Mutating a minibinder against a ketosteroid isomerase family protein

The target, a ketosteroid isomerase family protein from Cyanobacteriota: MSIANDISPTNESAATTDLTIEGIDEPVVLRYFETMNAGEYEATAVLFGDTGTMQPPFEQPIEGKEAIANYLEAEAKGMQLSPKEGIAESLDNDQTQIQVTGKVQTPLFGVNVSWIFLLSAEREILHTRIKLLASPQELLSLRR

The starting binder, 64 residues long: QLSYEGLKNLSPIDFYFFMVKFVAYNPDEENLDEAERIVKRYAEEKGKPLLYEAFKEVLKIVRQ

The binder's second and fourth helices cover a largely hydrophobic site. The target contributes Phe58, Met79, Thr106, Leu108 and Phe109 from loops, Val111 and Leu132 from strands, and helical Pro136, Leu139 and Leu140, along with charged Glu59, Glu75 and Arg143. All structures and outcomes here are computed, not measured.

Each candidate is made from the current lead, initially the starting binder, and its mutations are kept only if it takes over. Mutated residues always belong to the binder.

Candidate 1. Ile13, in the second helix, rests against target Met79. Does p.Ile13Glu make the modelled binder less effective?

Prediction: Yes, far less effective. Glu13 still meets Met79, but the binder shifts and its Lys48 loses a salt bridge to target Glu75. A charge probably sits poorly in these nonpolar surroundings.

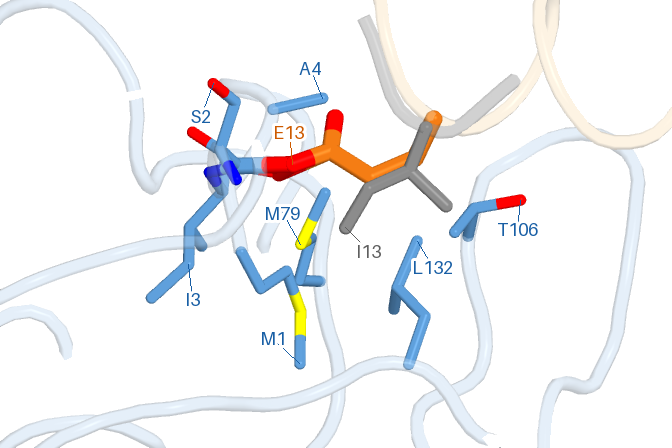
The p.Ile13Glu site, with the old side chain gray, the new one orange, and target residues including Met79, Thr106 and Leu132 blue. These views use one predicted model apiece and draw its polar contacts as dashes; only those that persist from model to model count as bonds in the text.

Candidate 2. Along the second helix, Ile13 touches target Met79, Asp14 hydrogen-bonds to target Thr106, and Phe17 nestles among target Phe109, Val111, Leu132 and Leu139. What affinity change is expected for p.Ile13Met/p.Asp14Glu/p.Phe17Tyr?

Prediction: A large decrease. Met13 moves to target Val111 and Leu132, Glu14 and Tyr17 retain the old partners, and binder Phe18 leaves target Phe109. A longer acid or a buried hydroxyl could be costly, but neither is tested alone.

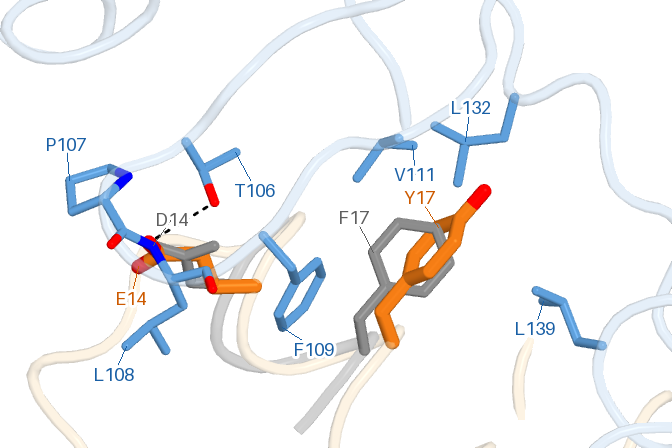
The p.Asp14Glu/p.Phe17Tyr sites with target Thr106, Leu108, Phe109 and Val111.

Candidate 3. Phe17 faces the target's Phe109, Val111, Leu132 and Leu139. Will p.Phe17Leu let the modelled binder engage more strongly?

Prediction: No, about as strongly. Leu17 keeps Phe109 and Val111 and trades the others for target Leu142, suggesting that this hydrophobic patch does not require a ring.

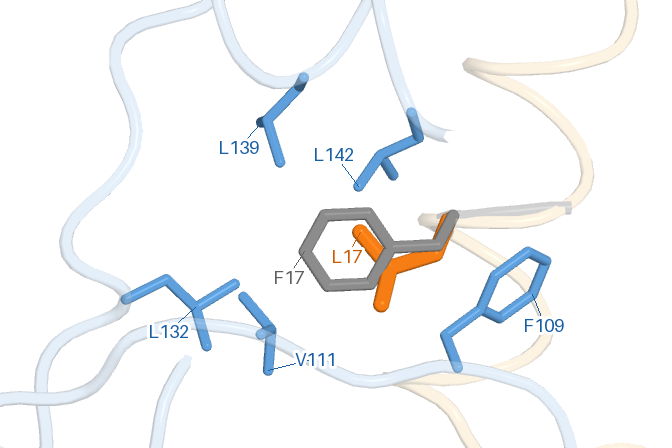
The p.Phe17Leu site with target Phe109, Val111 and Leu142.

Candidate 4. In the fourth helix, Leu51 and Ala54 lie against target Phe58, and Val58 against target Pro136 and Leu140. Where does p.Leu51Gln/p.Ala54Phe/p.Val58Leu land relative to the current lead?

Prediction: Far below it. Gln51 only grazes Phe58, Phe54 maintains contact with it, and Leu58 loses Pro136. Added polarity and bulk may together spoil a close fit.

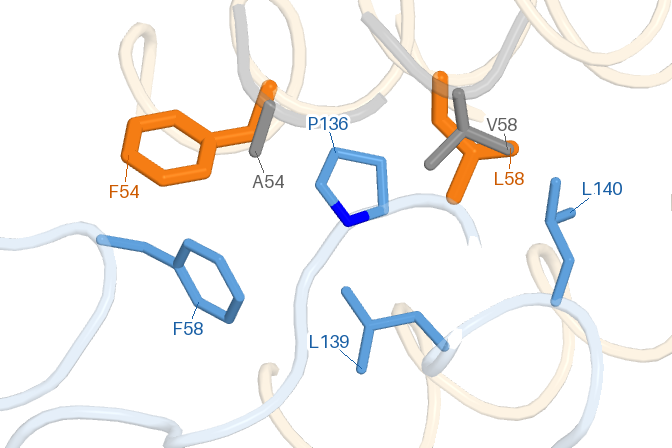
The p.Ala54Phe/p.Val58Leu sites with target Phe58, Pro136 and Leu140.

Candidate 5. Phe17 reaches target Leu132 and Leu139 as well as Phe109 and Val111. Would ordering p.Phe17Trp be expected to give a better binder?

Prediction: No, a worse one. Trp17 holds Phe109 and Val111 but exchanges both leucines for target Ala134. The indole seems too large to settle in the same place.

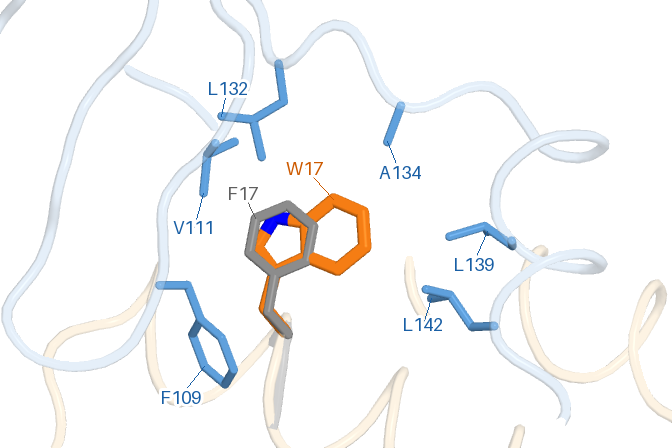
The p.Phe17Trp site with target Phe109, Val111, Leu132 and Ala134.

Candidate 6. Tyr25, in the second helix, hydrogen-bonds to the backbone of target Leu142 and leans on target Arg143. In the fourth, Glu57 has no steady partner, while Ile61 meets target Pro136, Gln137 and Leu140. Does p.Tyr25Asp/p.Glu57Leu/p.Ile61Tyr sacrifice predicted binding strength?

Prediction: No, strength is preserved. Asp25 forms a salt bridge with Arg143, Leu57 brushes Pro136, and Tyr61 keeps the isoleucine's partners. The charge pair may offset the lost hydrogen bond.

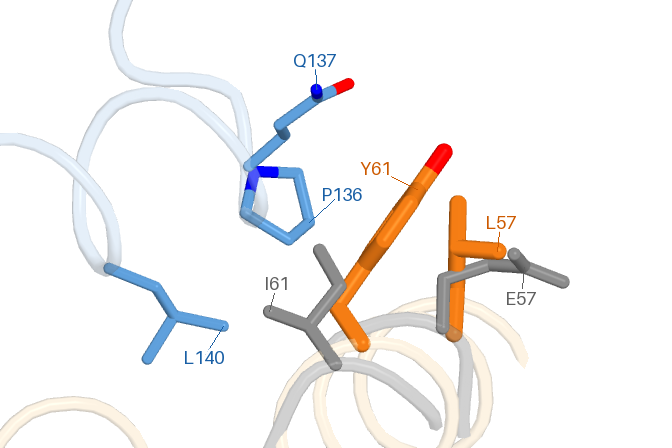
The p.Glu57Leu/p.Ile61Tyr sites with target Pro136, Gln137 and Leu140.

Candidate 7. Tyr25 engages target Leu142 and Arg143. Does p.Tyr25Gln make the modelled binder less effective?

Prediction: No, about equally effective. Gln25 makes only glancing contact with target Arg144, so the tyrosine's interactions appear dispensable.

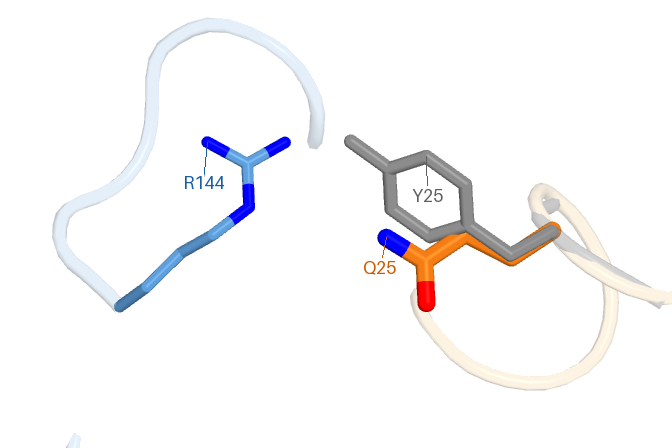
The p.Tyr25Gln site with target Arg144, the old binder overlaid on the new pose.

Candidate 8. Ser11, in the loop before the second helix, scarcely reaches target Met79. What affinity change is expected for p.Ser11Asn?

Prediction: An increase. Asn11 settles against Met79, and binder Ile13 switches from Met79 to target Thr106. The longer side chain plausibly closes a small gap. This becomes the current lead, carrying Asn11 forward.

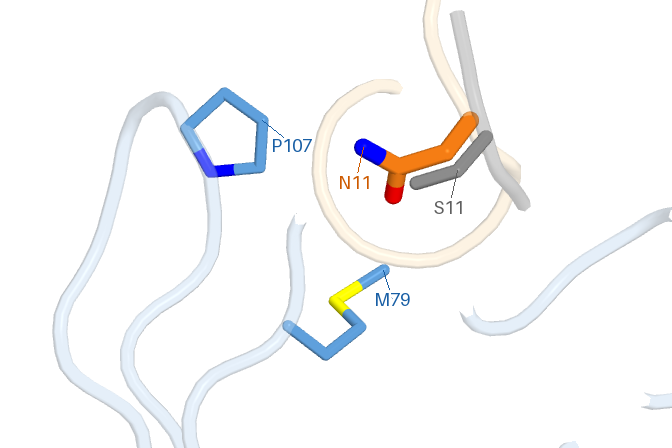
The p.Ser11Asn site with target Met79 and Pro107.

Candidate 9. In the new lead, Phe17 still contacts target Phe109, Val111, Leu132 and Leu139. Where does p.Phe17Trp land relative to this lead?

Prediction: Below it. Tryptophan again gives up both leucines for target Ala134, supporting the idea of a size limit.

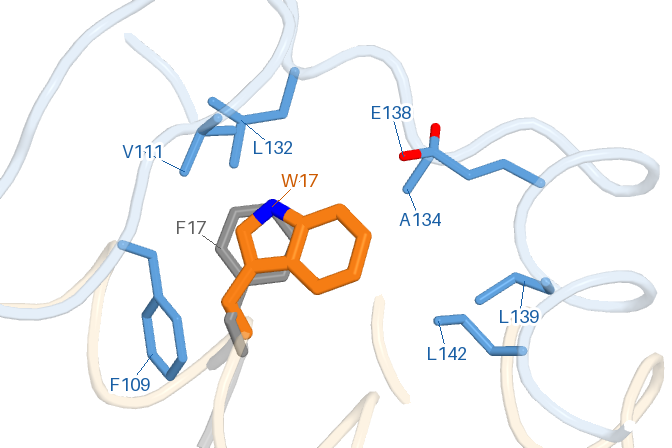
The p.Phe17Trp site with target Val111, Leu132, Ala134 and Leu139.

Candidate 10. Asp14 now hydrogen-bonds to the target's Thr106 and Leu108 backbone. Nearby Tyr16 touches target Phe58 and Leu139, and loop residue Pro27 skims target Arg143. Will p.Asp14Leu/p.Tyr16Ile/p.Pro27Trp let the modelled binder engage more strongly?

Prediction: No, much less strongly. The binder shifts, placing Leu14 against target Met79, Thr106 and Phe109, Ile16 against target Pro57 and Phe58, and Trp27 against Arg143. Leucine cannot replace the aspartate's hydrogen bonds, which may explain part of the loss.

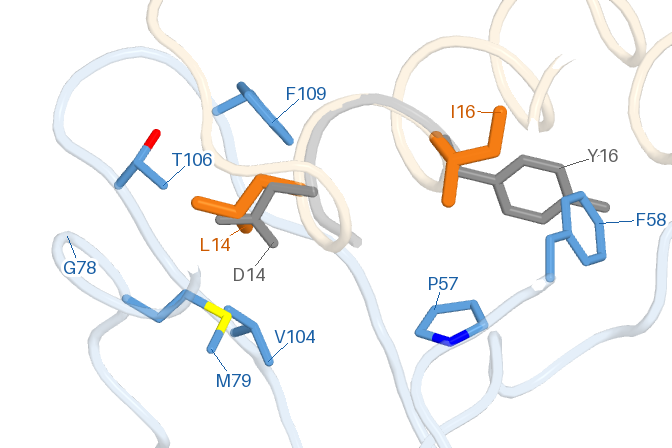
The p.Asp14Leu/p.Tyr16Ile sites with target Pro57, Phe58, Met79 and Thr106, the old binder overlaid on the new pose.

Candidate 11. In the second helix, Ile13 meets target Thr106, Tyr16 spans target Phe58 and Leu139, and Ala24 grazes target Leu140 and Arg143. Would ordering p.Ile13Leu/p.Tyr16Arg/p.Ala24Leu be expected to give a better binder?

Prediction: No, a much worse one. Both leucines gain contacts, but Arg16 loses Leu139 and binder Asn11 leaves target Met79. Placing a charge between hydrophobic partners is a plausible cause, though it is not isolated.

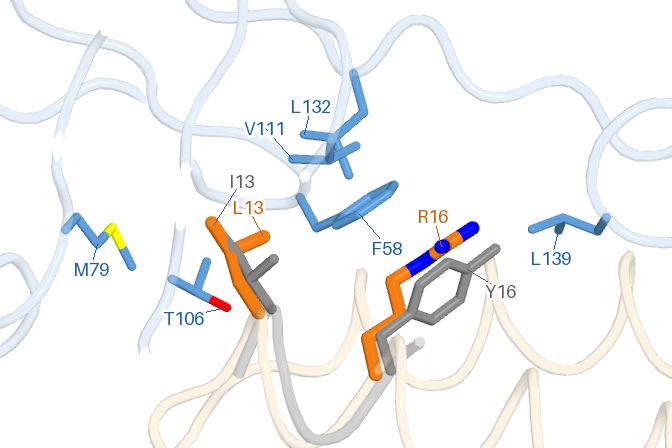
The p.Ile13Leu/p.Tyr16Arg sites with target Phe58, Met79, Leu132 and Leu139.

Candidate 12. Asp14 hydrogen-bonds to target Thr106 and Leu108, second-helix Phe18 touches target Phe109, and Leu51 touches target Phe58. Does p.Asp14Tyr/p.Phe18Tyr/p.Leu51Val sacrifice predicted binding strength?

Prediction: Yes, a great deal. Tyr14 lies along the target loop without those hydrogen bonds, Tyr18 has no stable partner, and Val51 stays on Phe58. Removal of the aspartate is again a suspect.

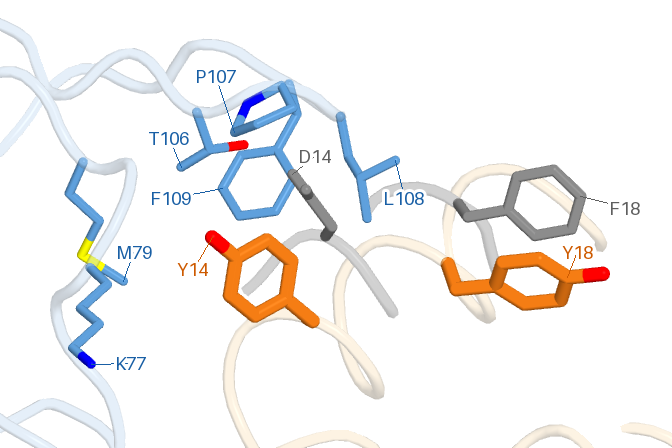
The p.Asp14Tyr/p.Phe18Tyr sites with target Met79, Thr106, Leu108 and Phe109.

Candidate 13. Phe17 occupies the patch formed by target Phe109, Val111, Leu132 and Leu139. With binder Asn11 present, does p.Phe17Leu make the modelled binder less effective?

Prediction: No, about equally effective. Leu17 gives up only Leu132 and apparently covers enough of the patch.

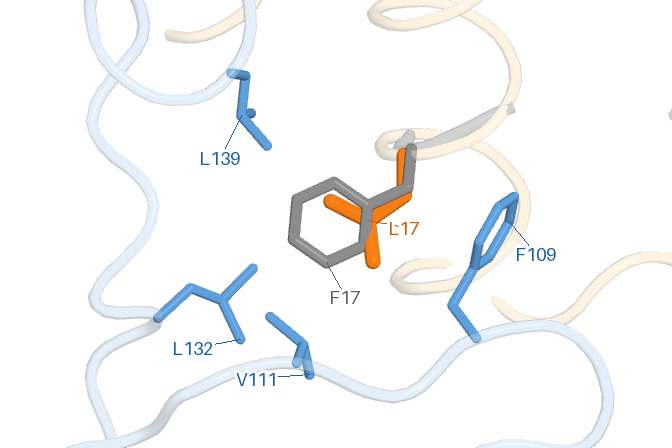
The p.Phe17Leu site with target Phe109, Val111, Leu132 and Leu139.

Candidate 14. Ile13 contacts target Thr106, Ala24 brushes target Leu140 and Arg143, and Val58 rests on target Pro136 and Leu140. What affinity change is expected for p.Ile13Lys/p.Ala24Glu/p.Val58His?

Prediction: A large decrease. The binder cannot be placed reliably, so contacts offer no explanation. Charged or polar groups replacing nonpolar ones on both helices may be responsible.

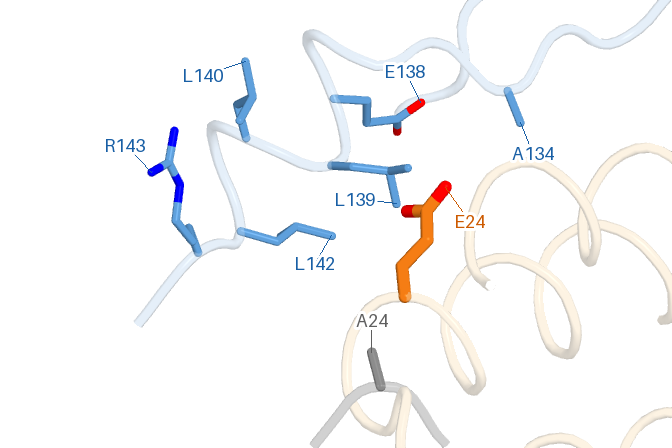
The p.Ala24Glu site with target Leu139, Leu140 and Arg143.

Candidate 15. Loop residue Lys48 forms salt bridges with target Glu59 and Glu75, while Val58 and Ile61 both cover target Pro136 and Leu140. Will p.Lys48Arg/p.Val58Asn/p.Ile61Tyr let the modelled binder engage more strongly?

Prediction: No, less strongly. Arg48 preserves the bridges, but Asn58 and Tyr61 lose Leu140. Since Tyr61 is tolerated in candidate 6, polar Asn58 is the likelier cause.

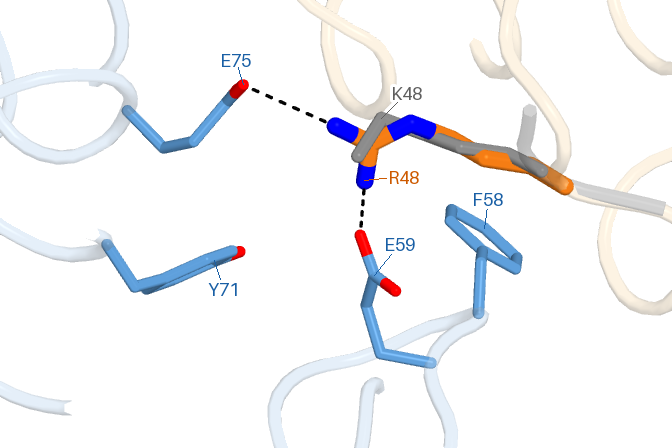
The p.Lys48Arg site with target Glu59, Tyr71 and Glu75.

Candidate 16. Loop residue Leu10 touches target Leu108, Ile13 touches target Thr106, and Ala24 just reaches target Leu140 and Arg143. Where does p.Leu10Arg/p.Ile13Leu/p.Ala24Arg land relative to the current lead?

Prediction: On par. Arg10 keeps Leu108, Leu13 adds target Pro57, Met79 and Leu132, and Arg24 lies on Leu140 near the likewise positive Arg143. Extra packing may balance repulsion. Tolerance of Leu13 here suggests that candidate 11 suffers from its other mutations.

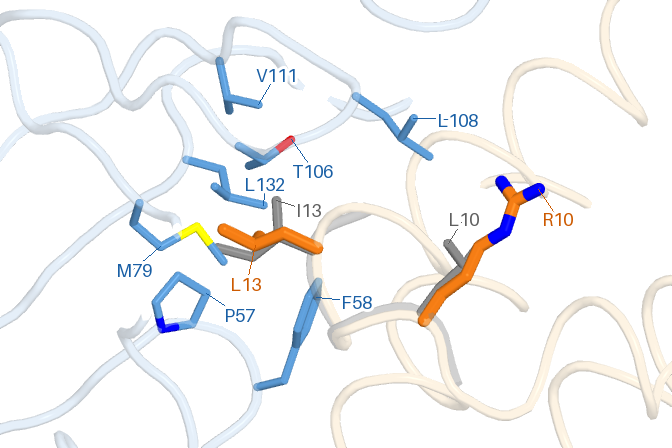
The p.Leu10Arg/p.Ile13Leu sites with target Pro57, Met79, Leu108 and Leu132.

Candidate 17. Pro12, at the start of the second helix, skims target Phe58 and Glu75. Phe18 meets target Phe109, and fourth-helix Val62 meets target Leu140. Would ordering p.Pro12Ala/p.Phe18Ser/p.Val62Ala be expected to give a better binder?

Prediction: Yes, a better one. The Ala12 backbone hydrogen-bonds to Glu75, while Ser18 and Ala62 keep their partners. Binder Ile13 regains target Met79, and binder Ala24 settles onto Leu140. Alanine has the backbone NH that proline lacks, a plausible source of the gain, although no mutation can be credited alone. All three pass into the current lead.

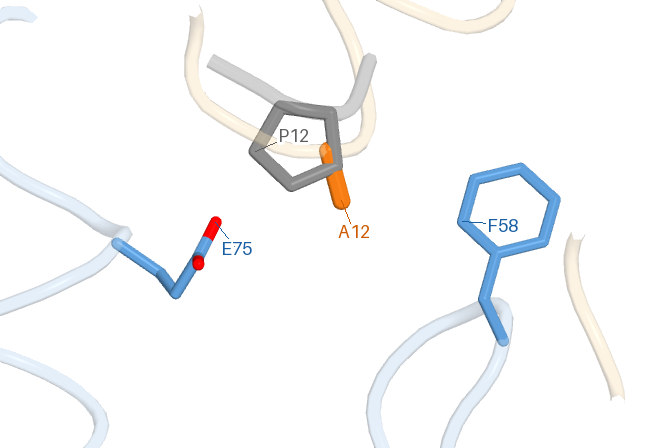
The p.Pro12Ala site with target Phe58 and Glu75.

Candidate 18. Ala24 now rests on target Leu140. Does p.Ala24Lys sacrifice predicted binding strength?

Prediction: No, strength is preserved. Lys24 holds Leu140, probably through its hydrocarbon stem. Binder Tyr25 slips off target Arg143 and binder Ala62 off Leu140, at no evident cost.

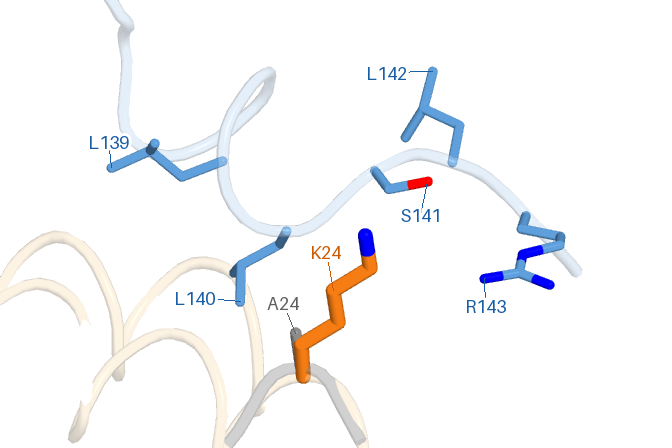
The p.Ala24Lys site with target Leu139, Leu140 and Arg143.

The best design overall is candidate 17, which carries p.Ser11Asn/p.Pro12Ala/p.Phe18Ser/p.Val62Ala. It is predicted to bind better than the starting binder, and its interface is modelled with confidence.

Its sequence: QLSYEGLKNLNAIDFYFSMVKFVAYNPDEENLDEAERIVKRYAEEKGKPLLYEAFKEVLKIARQ

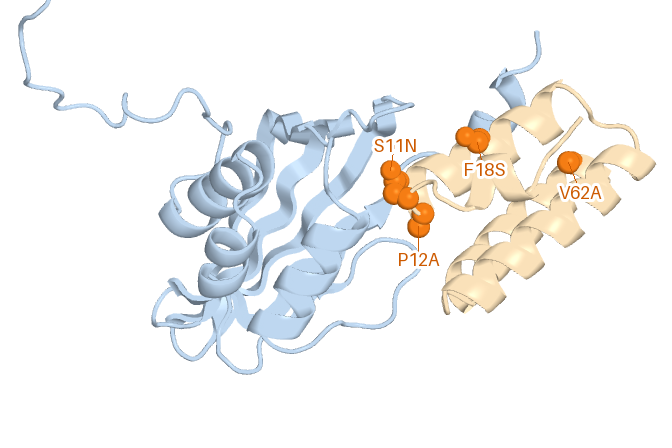
The whole final complex, with the target pale blue, the binder pale orange, and side chains that differ from the start as orange spheres.

Against this target, the predictions favor a hydrophobic face of moderately sized side chains. On the binder's second helix, that means isoleucine or leucine at 13 near target Met79, Tyr16 across target Phe58 and Leu139, and phenylalanine or leucine at 17 against target Phe109 and Val111. On the fourth, Leu50, Leu51 and Ala54 surround target Phe58, while Val58 and Ile61 cover target Pro136 and Leu140.

They also favor well-placed polar groups on the binder: Asp14 bonding to the target's Thr106 and Leu108 backbone, a positive residue at 48 for target Glu59 and Glu75, and probably a free backbone NH at 12. Asn11 helps on its own, although it is not among the final design's steady contacts. Binder positions 10, 18, 24, 25 and 62 allow some latitude.

The predictions disfavor glutamate at 13 and tryptophan at 17. With less certainty, because these mutations come in groups, they also disfavor replacing Asp14, a charge at 16, bulk at 54, and polar side chains at 51 or 58.